Shaping a nanobody against dephospho-CoA kinase

The target, dephospho-CoA kinase from unclassified candidate division Zixibacteria: MAGGQMTVIGLTGGPGTGKSLAARYLADKGAIILSGDQAGKRAVEEYPAVLRSLEKTFGNAILNTDGTLNRRMMGRIAFSDPEAHQKLNEIVHPRLLKILKSDLKKAKSKLIVIDAALIFEWGVADWCDYILVVIARRDIRLKRLKSQGLSRREAEDRIGSQIPDREKAALADYVIENNGTKASLKKNIDRFVKLLP

The starting binder, a nanobody: QVQLVESGGGLVQAGGSLRLSCAASGSISAFNTMGWYRQAPGKQREVVATSYPGGLTYYADSVKGRFTISRDNDKNTVDLQMNNLKPEDTADYYCRANMNFFGGDSAAYWGQGTQVTVSS

A model of the two together, with the target as the first chain:
């Protein structure tokens, strides 16, 4: 018998669905969490060639005085210009994926979670044994995003720019609807984990 | 600047076929999700098919087995082969591209659409 079998879960969900809390509950159940957001930050912070490529492409206005990336400025540039957005992705995306794949290979756990809003969009769904998507009603998502500091228009644009929840749910193996309390989400996560081999 | 231009729409009899094409300009590449949506008169726009980076595809239940999405990264196009067309497939068809930022942000871009009419 092959020794300790590893199960890889892709955890995804759009803005305002509560995916981060779901990741926390999975970690409480013993999962090692591999964060896409953290992999993106590490791609810039740990790989000087990536930051140098960003500076070469966008100029030194994207740097803080200490030479690190000014994430707010980079975000502003990428948000306002689709060509800048694409160039940023082309520079960072390959390193981000290498970091995630390396972390996945190094992980020693029966349960690994790749925590990323863009599992399908990054083309990494096939790395996962199962995909779990967290969804929520639009009105609840808007309320949560506004509490995070977005205007109504910004929140609506965030939701509308992403792949629809119906499409994500159809592609996923498991769906958790997070419209209620934190306790309800935790119970659904507990049930999900019990269904895993 | 991102532009998406659809072509291939028209009038076709039920049971017939059409091939829609979407040509993307500018910064769209193999790392972008692309897809086809449609909107019938008086109805909400709905997804028809999506082509994800890495080769994963999605089809709405109403078109599975009849429609095929395909992508040509050299020509920067995404096509929709529509077979065994039905009157309920009558709609304006729109190309969509997503540009995704690695903090989870995304932007959607739309073509102007191409009309498909399926007569009985």
């Amino acid at each position: 018998m092959a020794g300790g079998q590893m199960t890889v879960i892709g955890l995804t969900g759009g803005p305002g669905t509560g995916k981060s809390l779901a990741a926390r509950y999975l970690a409480d159940k013993g999962a090692i969490i591999l964060s896409g957001d953290q992999a993106g930050k590490r791609a810039v912070e740990e790989y000087p060639a990536v930051l140098r490529s960003l500076e070469k492409t966008f100029g030194n206005a994207i740097l803080n005085t200490d030479g690190t990336l000014n994430r707010r400025m980079m975000g502003r540039i990428a948000f306002s210009d689709p060509e800048a957005h694409q160039k940023l992705n082309e520079i960072v995306h390959p390193r981000l994926l290498k970091i995630l794949k390396s972390d996945l290979k190094k992980a020693k756990s029966k349960l690994i979670v790749i925590d990323a809003a863009l599992i399908f969009e990054w083309g990494v769904a096939d790395w996962c044994d199962y995909i779990l998507v967290v969804i929520a009603r639009r009105d609840i998502r808007l309320k949560r995003l506004k509490s995070q500091g977005l205007s109504r228009r910004e929140a609506e644009d965030r939701i509308g720019s992403q792949i629809p929840d119906r499409e994500k749910a159809a592609l996923a193996d498991y769906v958790i609807e997070n419209n209620g309390t934190k306790a309800s989400l935790k119970k659904n996560i507990d049930r999900f984990v019990k269904l895993l081999p | 600047q991102v532009q998406l231009v659809e072509s291939g729409g028209g009038l076709v009899q039920a049971g017939g076929s059409l091939r829609l094409s979407c040509a993307a300009s500018g910064s769209i590449s193999a790392f972008n999700t692309m897809g086809w949506y449609r909107q019938a008169p008086g109805k909400q726009r709905e997804v028809v098919a999506t082509s994800y980076p890495g080769g994963l595809t999605y089809y709405a239940d109403s078109v599975k087995g009849r429609f095929t999405i395909s992508r040509d990264n050299d020509k920067n196009t995404v096509d929709l082969q529509m077979n065994n067309l039905k009157p309920e497939d009558t709609a304006d068809y729109y190309c969509r591209a997503n540009m995704n930022f690695f903090g989870g942000d995304s932007a959607a871009y739309w073509g102007q659409g191409t009309q498909v009419t399926v007569s009985s």

Residues are numbered sequentially along each chain, without an antibody scheme. The binder's CDR3 loop starts against the target's helical stretch from Ala78 to Leu96 and its backbone from Gly160 to Gln162, while CDR2 meets target Phe120, Glu167 and Leu171. Nothing here is measured: structures and binding outcomes alike are computed predictions.

Step 1. Should we expect p.Ser29Asn with p.Leu56Phe to boost binding?

Result: No, expect a decline. In CDR1, Asn29 keeps serine's hydrogen bond to target Gln86 and adds one to Glu90. In CDR2, Leu56 rests on target Phe120 and Leu171, whereas Phe56 lies against Ala125 and Asp126. Leaving that hydrophobic patch may outweigh the added bond. Neither replacement is kept.

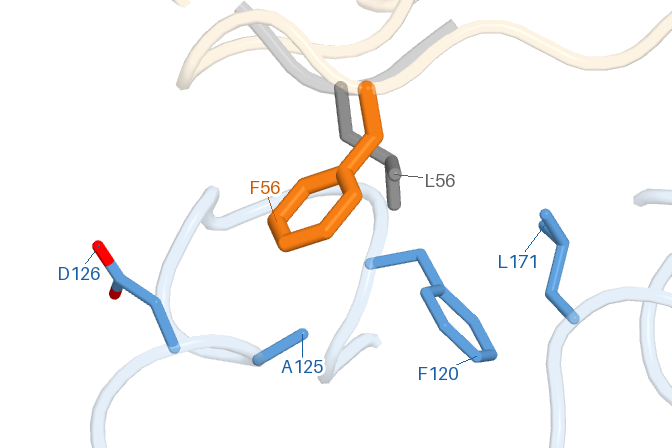
The p.Leu56Phe replacement, old side chain gray and new orange, with target Phe120, Ala125, Asp126 and Leu171 in blue. Each close-up shows one of several predicted models, with close polar atoms joined by dashes; the discussion ignores those that don't recur across predictions.

Step 2. Does p.Phe101Leu with p.Asp105Glu damage binding to the target?

Result: It doesn't; predicted binding is about the same. In CDR3, Leu101 still touches target His85 but lacks the ring's contacts with Ala78 and Leu88. Glu105 preserves the salt bridge to target Arg158 and adds packing there, perhaps compensating. The starting design remains the running best.

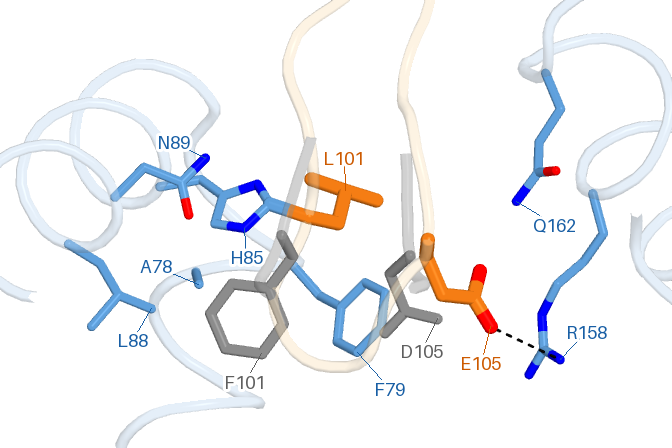
The p.Phe101Leu and p.Asp105Glu replacements with target Ala78, His85, Leu88 and Arg158.

Step 3. Is the variant with p.Phe31Lys and p.Phe102Tyr a stronger binder than the running best, or a weaker one?

Result: Neither; it is predicted to bind equivalently. CDR1's Phe31 only grazes target His93 and Glu121, and lysine finds no lasting partner. In CDR3, Tyr102 keeps the contacts with target Val92 and Leu96 and adds Gly40 and Leu88, without net benefit to the pair. Both are set aside.

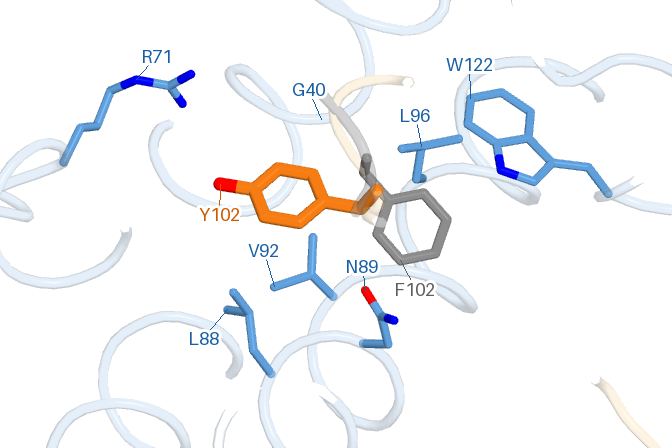
The p.Phe102Tyr replacement with target Gly40, Leu88, Val92 and Leu96.

Step 4. Should we expect a boost from p.Phe101Leu with p.Tyr109Asn?

Result: No, expect a steep decline. Beforehand, binder Phe101 sits against target Ala78, His85 and Leu88, and Tyr109, at the end of CDR3, against target Pro82. The variant cannot be placed reliably and is dropped. Since Leu101 is tolerated in step 2, suspicion falls on trading the ring at 109 for a small polar amide.

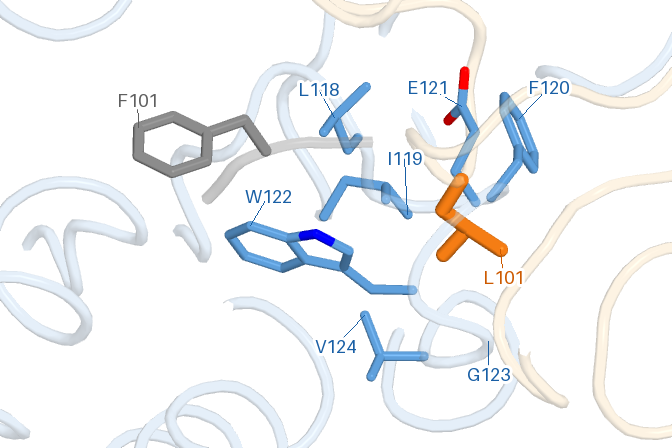
The p.Phe101Leu replacement, overlaid on the earlier pose, with target Leu118 through Val124.

Step 5. Do p.Pro53Ser, p.Met99Leu and p.Phe101Met together damage binding?

Result: They do; predicted binding suffers. In the running best, CDR2's Pro53 touches target Glu121, CDR3's Met99 lies along target Pro82, His85 and Gln86, and binder Phe101 also meets His85. Branched leucine and flexible methionine may fit this surface less well, but the variant's placement is too uncertain to tell. None is kept.

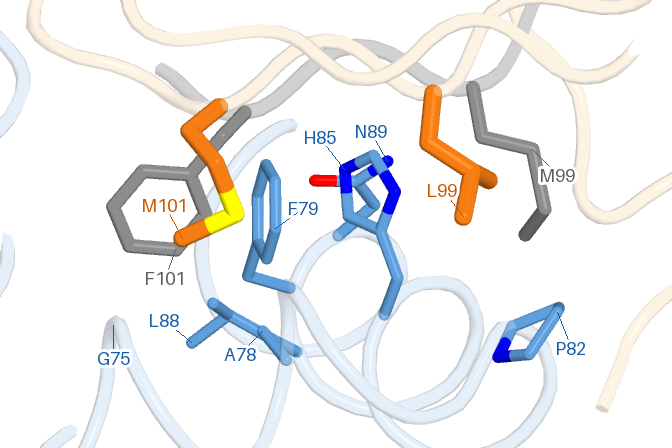
The p.Phe101Met and p.Met99Leu replacements with target Ala78, Pro82, His85 and Leu88.

Step 6. Which better describes the variant with p.Tyr58Lys, p.Arg96Leu and p.Met99Leu: stronger than the running best, or weaker?

Result: A far weaker binder is predicted. CDR2's Tyr58 normally covers target Glu167, Ala170 and Leu171, while CDR3's Arg96 hydrogen-bonds to the target backbone at Gly160, Ser161 and Gln162. Lysine lacks the flat ring, leucine's side chain cannot make those bonds, and the packing residue at 99 changes too. With no dependable pose, the causes stay entangled. All are discarded.

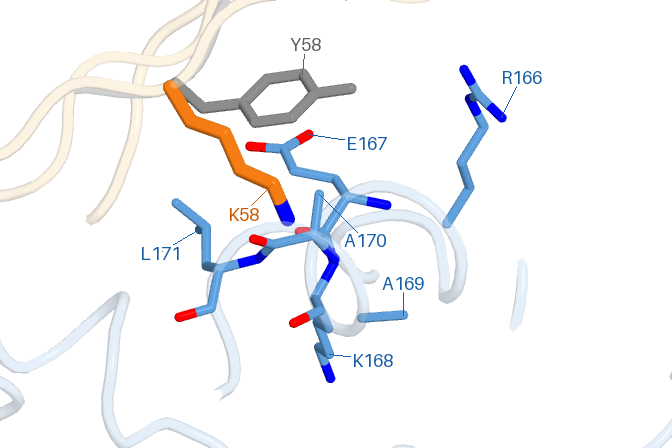
The p.Tyr58Lys replacement, overlaid on the earlier pose, with target Glu167, Ala170 and Leu171.

Step 7. Should we expect p.Gly54Ser with p.Phe101Gly to boost binding?

Result: No, expect little change. CDR2's Ser54 brushes target Gly123, where glycine has no stable contact. Gly101 gives up the ring's packing against target Ala78, His85 and Leu88. The contacts do not explain why this costs so little, but the ring seems dispensable here. The running best stands.

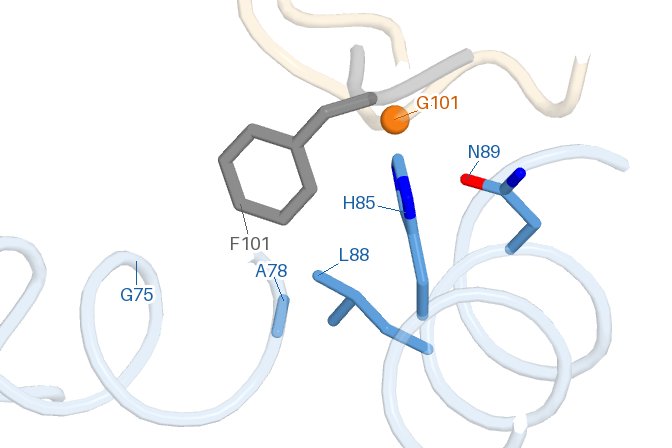
The p.Phe101Gly replacement with target Ala78, His85, Leu88 and Asn89.

Step 8. Does p.Thr33Leu with p.Arg96Gly damage binding?

Result: It does; modelled binding suffers badly. CDR1's Thr33 only skims target Glu121 and Ile163, whereas binder Arg96 bonds to the target backbone. No trustworthy pose emerges, and the pair is dropped. As in step 6, removing arginine accompanies a large loss, suggesting that it is an anchor, though neither step isolates it.

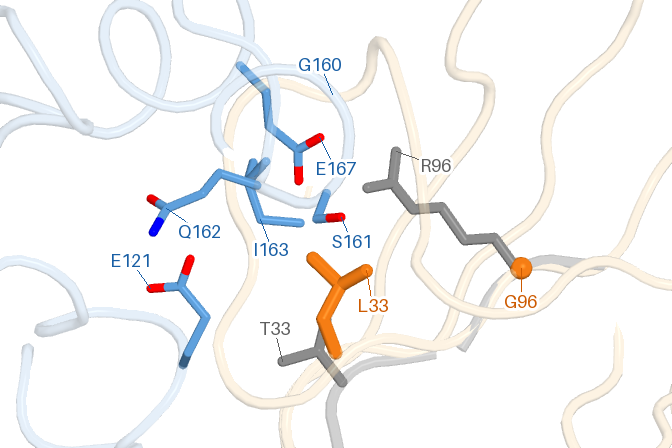
The p.Arg96Gly and p.Thr33Leu replacements, overlaid on the earlier pose, with target Glu121 and Gly160 through Ile163.

Step 9. Do p.Gly54Ser and p.Tyr109Phe make a stronger binder than the running best, or a weaker one?

Result: A stronger binder, by prediction. Binder Ser54 lightly touches target Phe120 and Gly123, and Phe109, lacking tyrosine's hydroxyl, loses its contact with target Pro82. Neither explains the gain directly. Elsewhere, binder Val47, Thr50 and Asp105 gain packing against target Pro164, Glu167 and Phe79 respectively, so the nanobody may settle differently. Both replacements are carried forward.

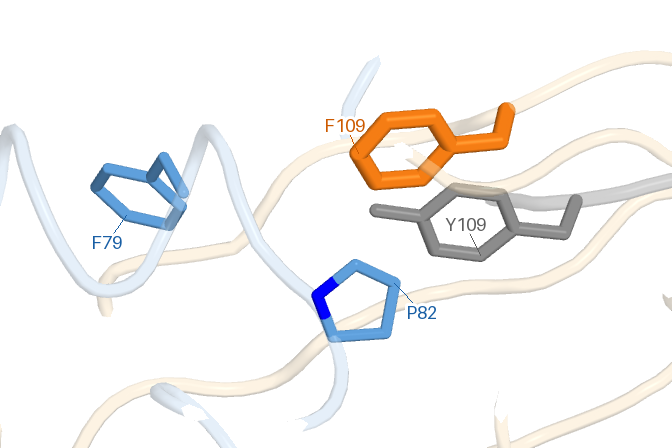
The p.Tyr109Phe replacement with target Phe79 and Pro82.

Step 10. Should we expect p.Met99Phe, p.Phe102Trp and p.Ala107Lys, all in CDR3, to boost binding?

Result: Yes, a boost is predicted. Phe99 keeps methionine's contacts with target Pro82 and His85. Phe102 by now touches target Gly40, Leu88, Val92, Leu96 and Trp122; tryptophan loses the last but reaches Asp37, Val44, Leu69 and Arg71, plausibly filling the pocket better. Ala107 hardly reaches target Ser161, while lysine's long chain lies against Phe79. All three share the credit and join the running best.

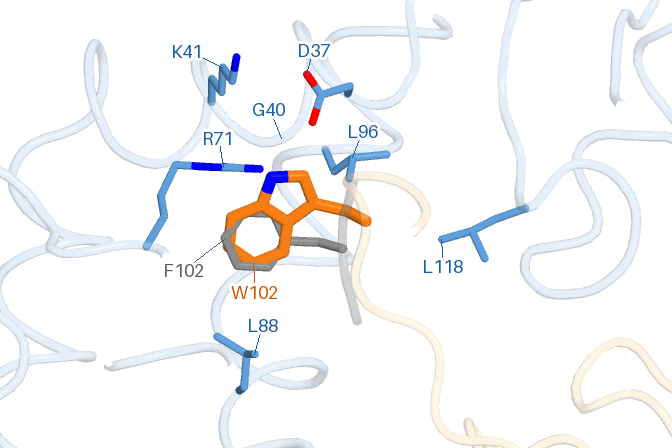
The p.Phe102Trp replacement with target Asp37, Gly40, Arg71, Leu88 and Leu96.

Step 11. Does p.Pro53Ser with p.Asn100Ser damage binding?

Result: It doesn't; computed binding improves. Where Pro53 simply rests against target Glu121, serine hydrogen-bonds to that residue's backbone. In CDR3, Ser100 retains asparagine's backbone bond to target His85 and its contact with Leu118. The new bond may help, although Ser53 also appears in the weaker prediction of step 5, so context probably matters. Both are kept.

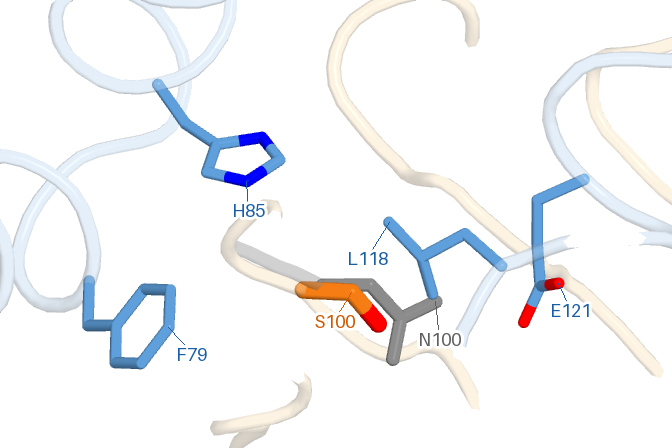
The p.Asn100Ser replacement with target Phe79, His85, Leu118 and Glu121.

Step 12. Is the variant with p.Ser27Thr and p.Tyr52His stronger than the running best, or weaker?

Result: Much weaker, as modelled. CDR1 position 27 grazes target Gln86 either way. In CDR2, His52 keeps the hydrogen bond to target Glu167 but trades tyrosine's packing across Phe120, Glu121, Glu167 and Leu171 for Ile163. The smaller, more polar ring probably covers this patch poorly. Neither is kept.

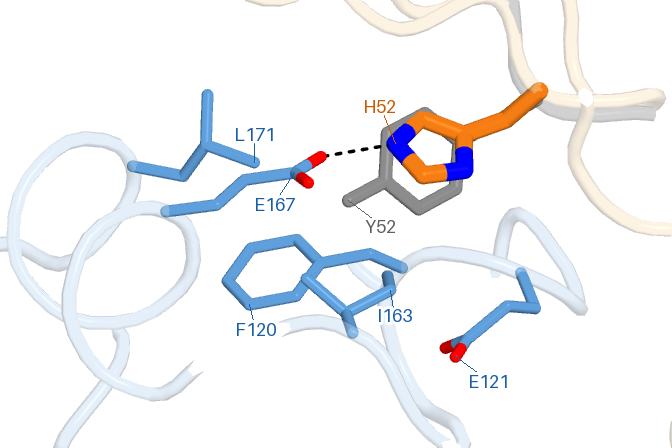
The p.Tyr52His replacement with target Phe120, Glu121, Ile163, Glu167 and Leu171.

Step 13. Should we expect a boost from p.Ser53Asn, p.Ser54Asn and p.Asp105Val?

Result: No, expect a decline. In the running best, binder Ser53 and Ser54 hydrogen-bond to the target backbone at Phe120 and Glu121. The asparagines lose these bonds, perhaps being too long for so close an approach. Binder Val105 touches target Phe79 as aspartate does. All are set aside.

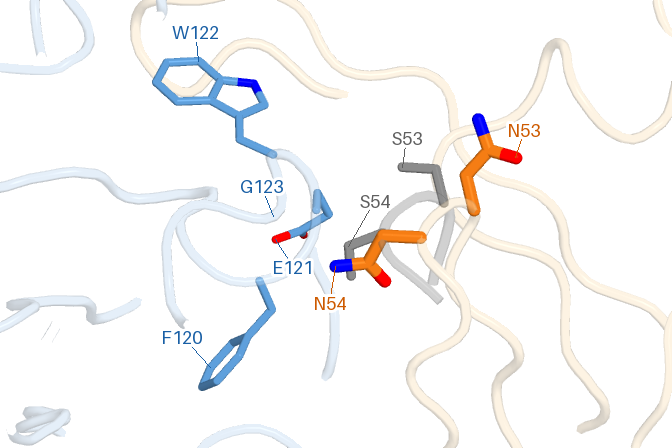
The p.Ser54Asn and p.Ser53Asn replacements with target Phe120 through Gly123.

Step 14. Does p.Ser100Asp with p.Gly104Asp damage binding?

Result: It does; predicted binding falls sharply. Binder Ser100 and Gly104 bond through their backbones to target His85 and Gln162 respectively. Aspartates may bury charge or strain CDR3, though without a credible pose this is conjecture. The running best is unchanged.

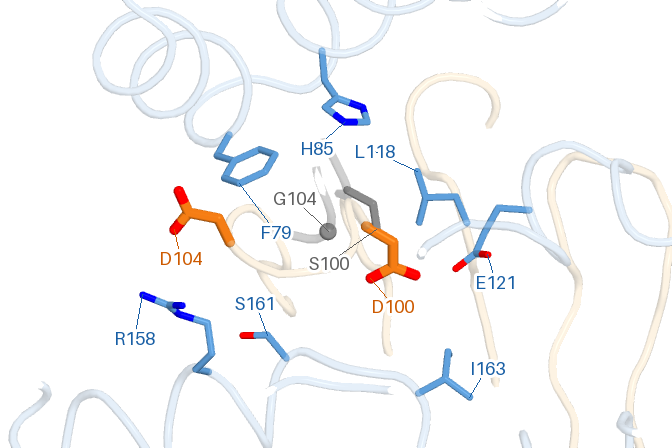
The p.Ser100Asp and p.Gly104Asp replacements, overlaid on the earlier pose, with target His85, Leu118, Glu121 and Ser161.

Step 15. Do p.Ala30Gly, p.Phe99Arg and p.Phe109Tyr make a stronger binder than the running best, or a weaker one?

Result: A far weaker one is expected. Beforehand, CDR1's Ala30 touches target Pro82 and bonds through its backbone to His85, while binder Phe99 lies among target Phe79, Asp81, Pro82 and His85. Binder Phe109, only brushing target Phe79, reverts to its starting residue. Charge at 99 and flexibility at 30 may disrupt the packing, but the variant's pose is unresolved. None is kept.

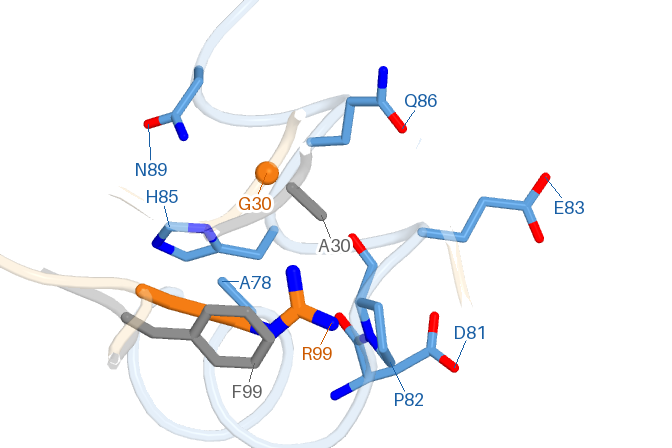
The p.Phe99Arg and p.Ala30Gly replacements, overlaid on the earlier pose, with target Asp81, Pro82 and His85.

The best design overall comes from step 11: QVQLVESGGGLVQAGGSLRLSCAASGSISAFNTMGWYRQAPGKQREVVATSYSSGLTYYADSVKGRFTISRDNDKNTVDLQMNNLKPEDTADYYCRANFSFWGGDSKAFWGQGTQVTVSS

It carries p.Pro53Ser, p.Gly54Ser, p.Met99Phe, p.Asn100Ser, p.Phe102Trp, p.Ala107Lys and p.Tyr109Phe. It is predicted to bind far better than the start, with a confidently modelled interface.

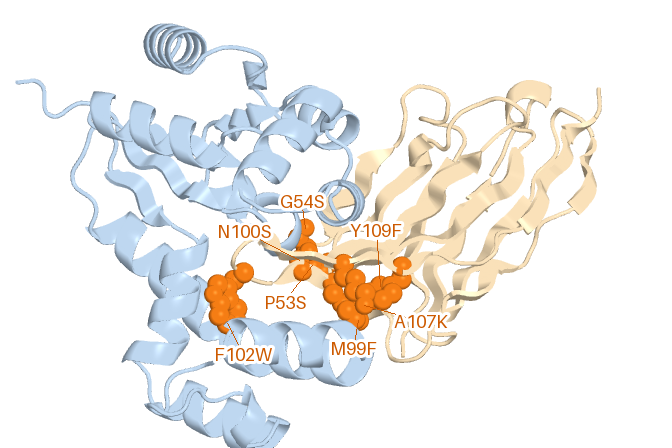
The final complex, target pale blue and binder pale orange, with side chains that differ from the start as orange spheres.

In the binder's CDR3, the predictions favor large aromatics: Trp102 in the pocket lined by target Val44, Val92 and Leu96, and Phe99 against target Pro82 and His85. They also favor Arg96 bonding to the target backbone from Gly160 to Gln162, and Lys107 along target Phe79. In CDR2, they favor Tyr52, Leu56 and Tyr58 covering the patch around target Phe120 and Leu171, with small serines at 53 and 54 bonding to the nearby backbone. Binder position 101 appears more forgiving.

The predictions disfavor variants that remove binder Arg96, put histidine at 52, enlarge 56 to phenylalanine, place asparagine at 53, 54 or 109, or bring arginine to 99 or aspartate to 100 and 104. Because every step combines replacements, each single-position preference remains an inference.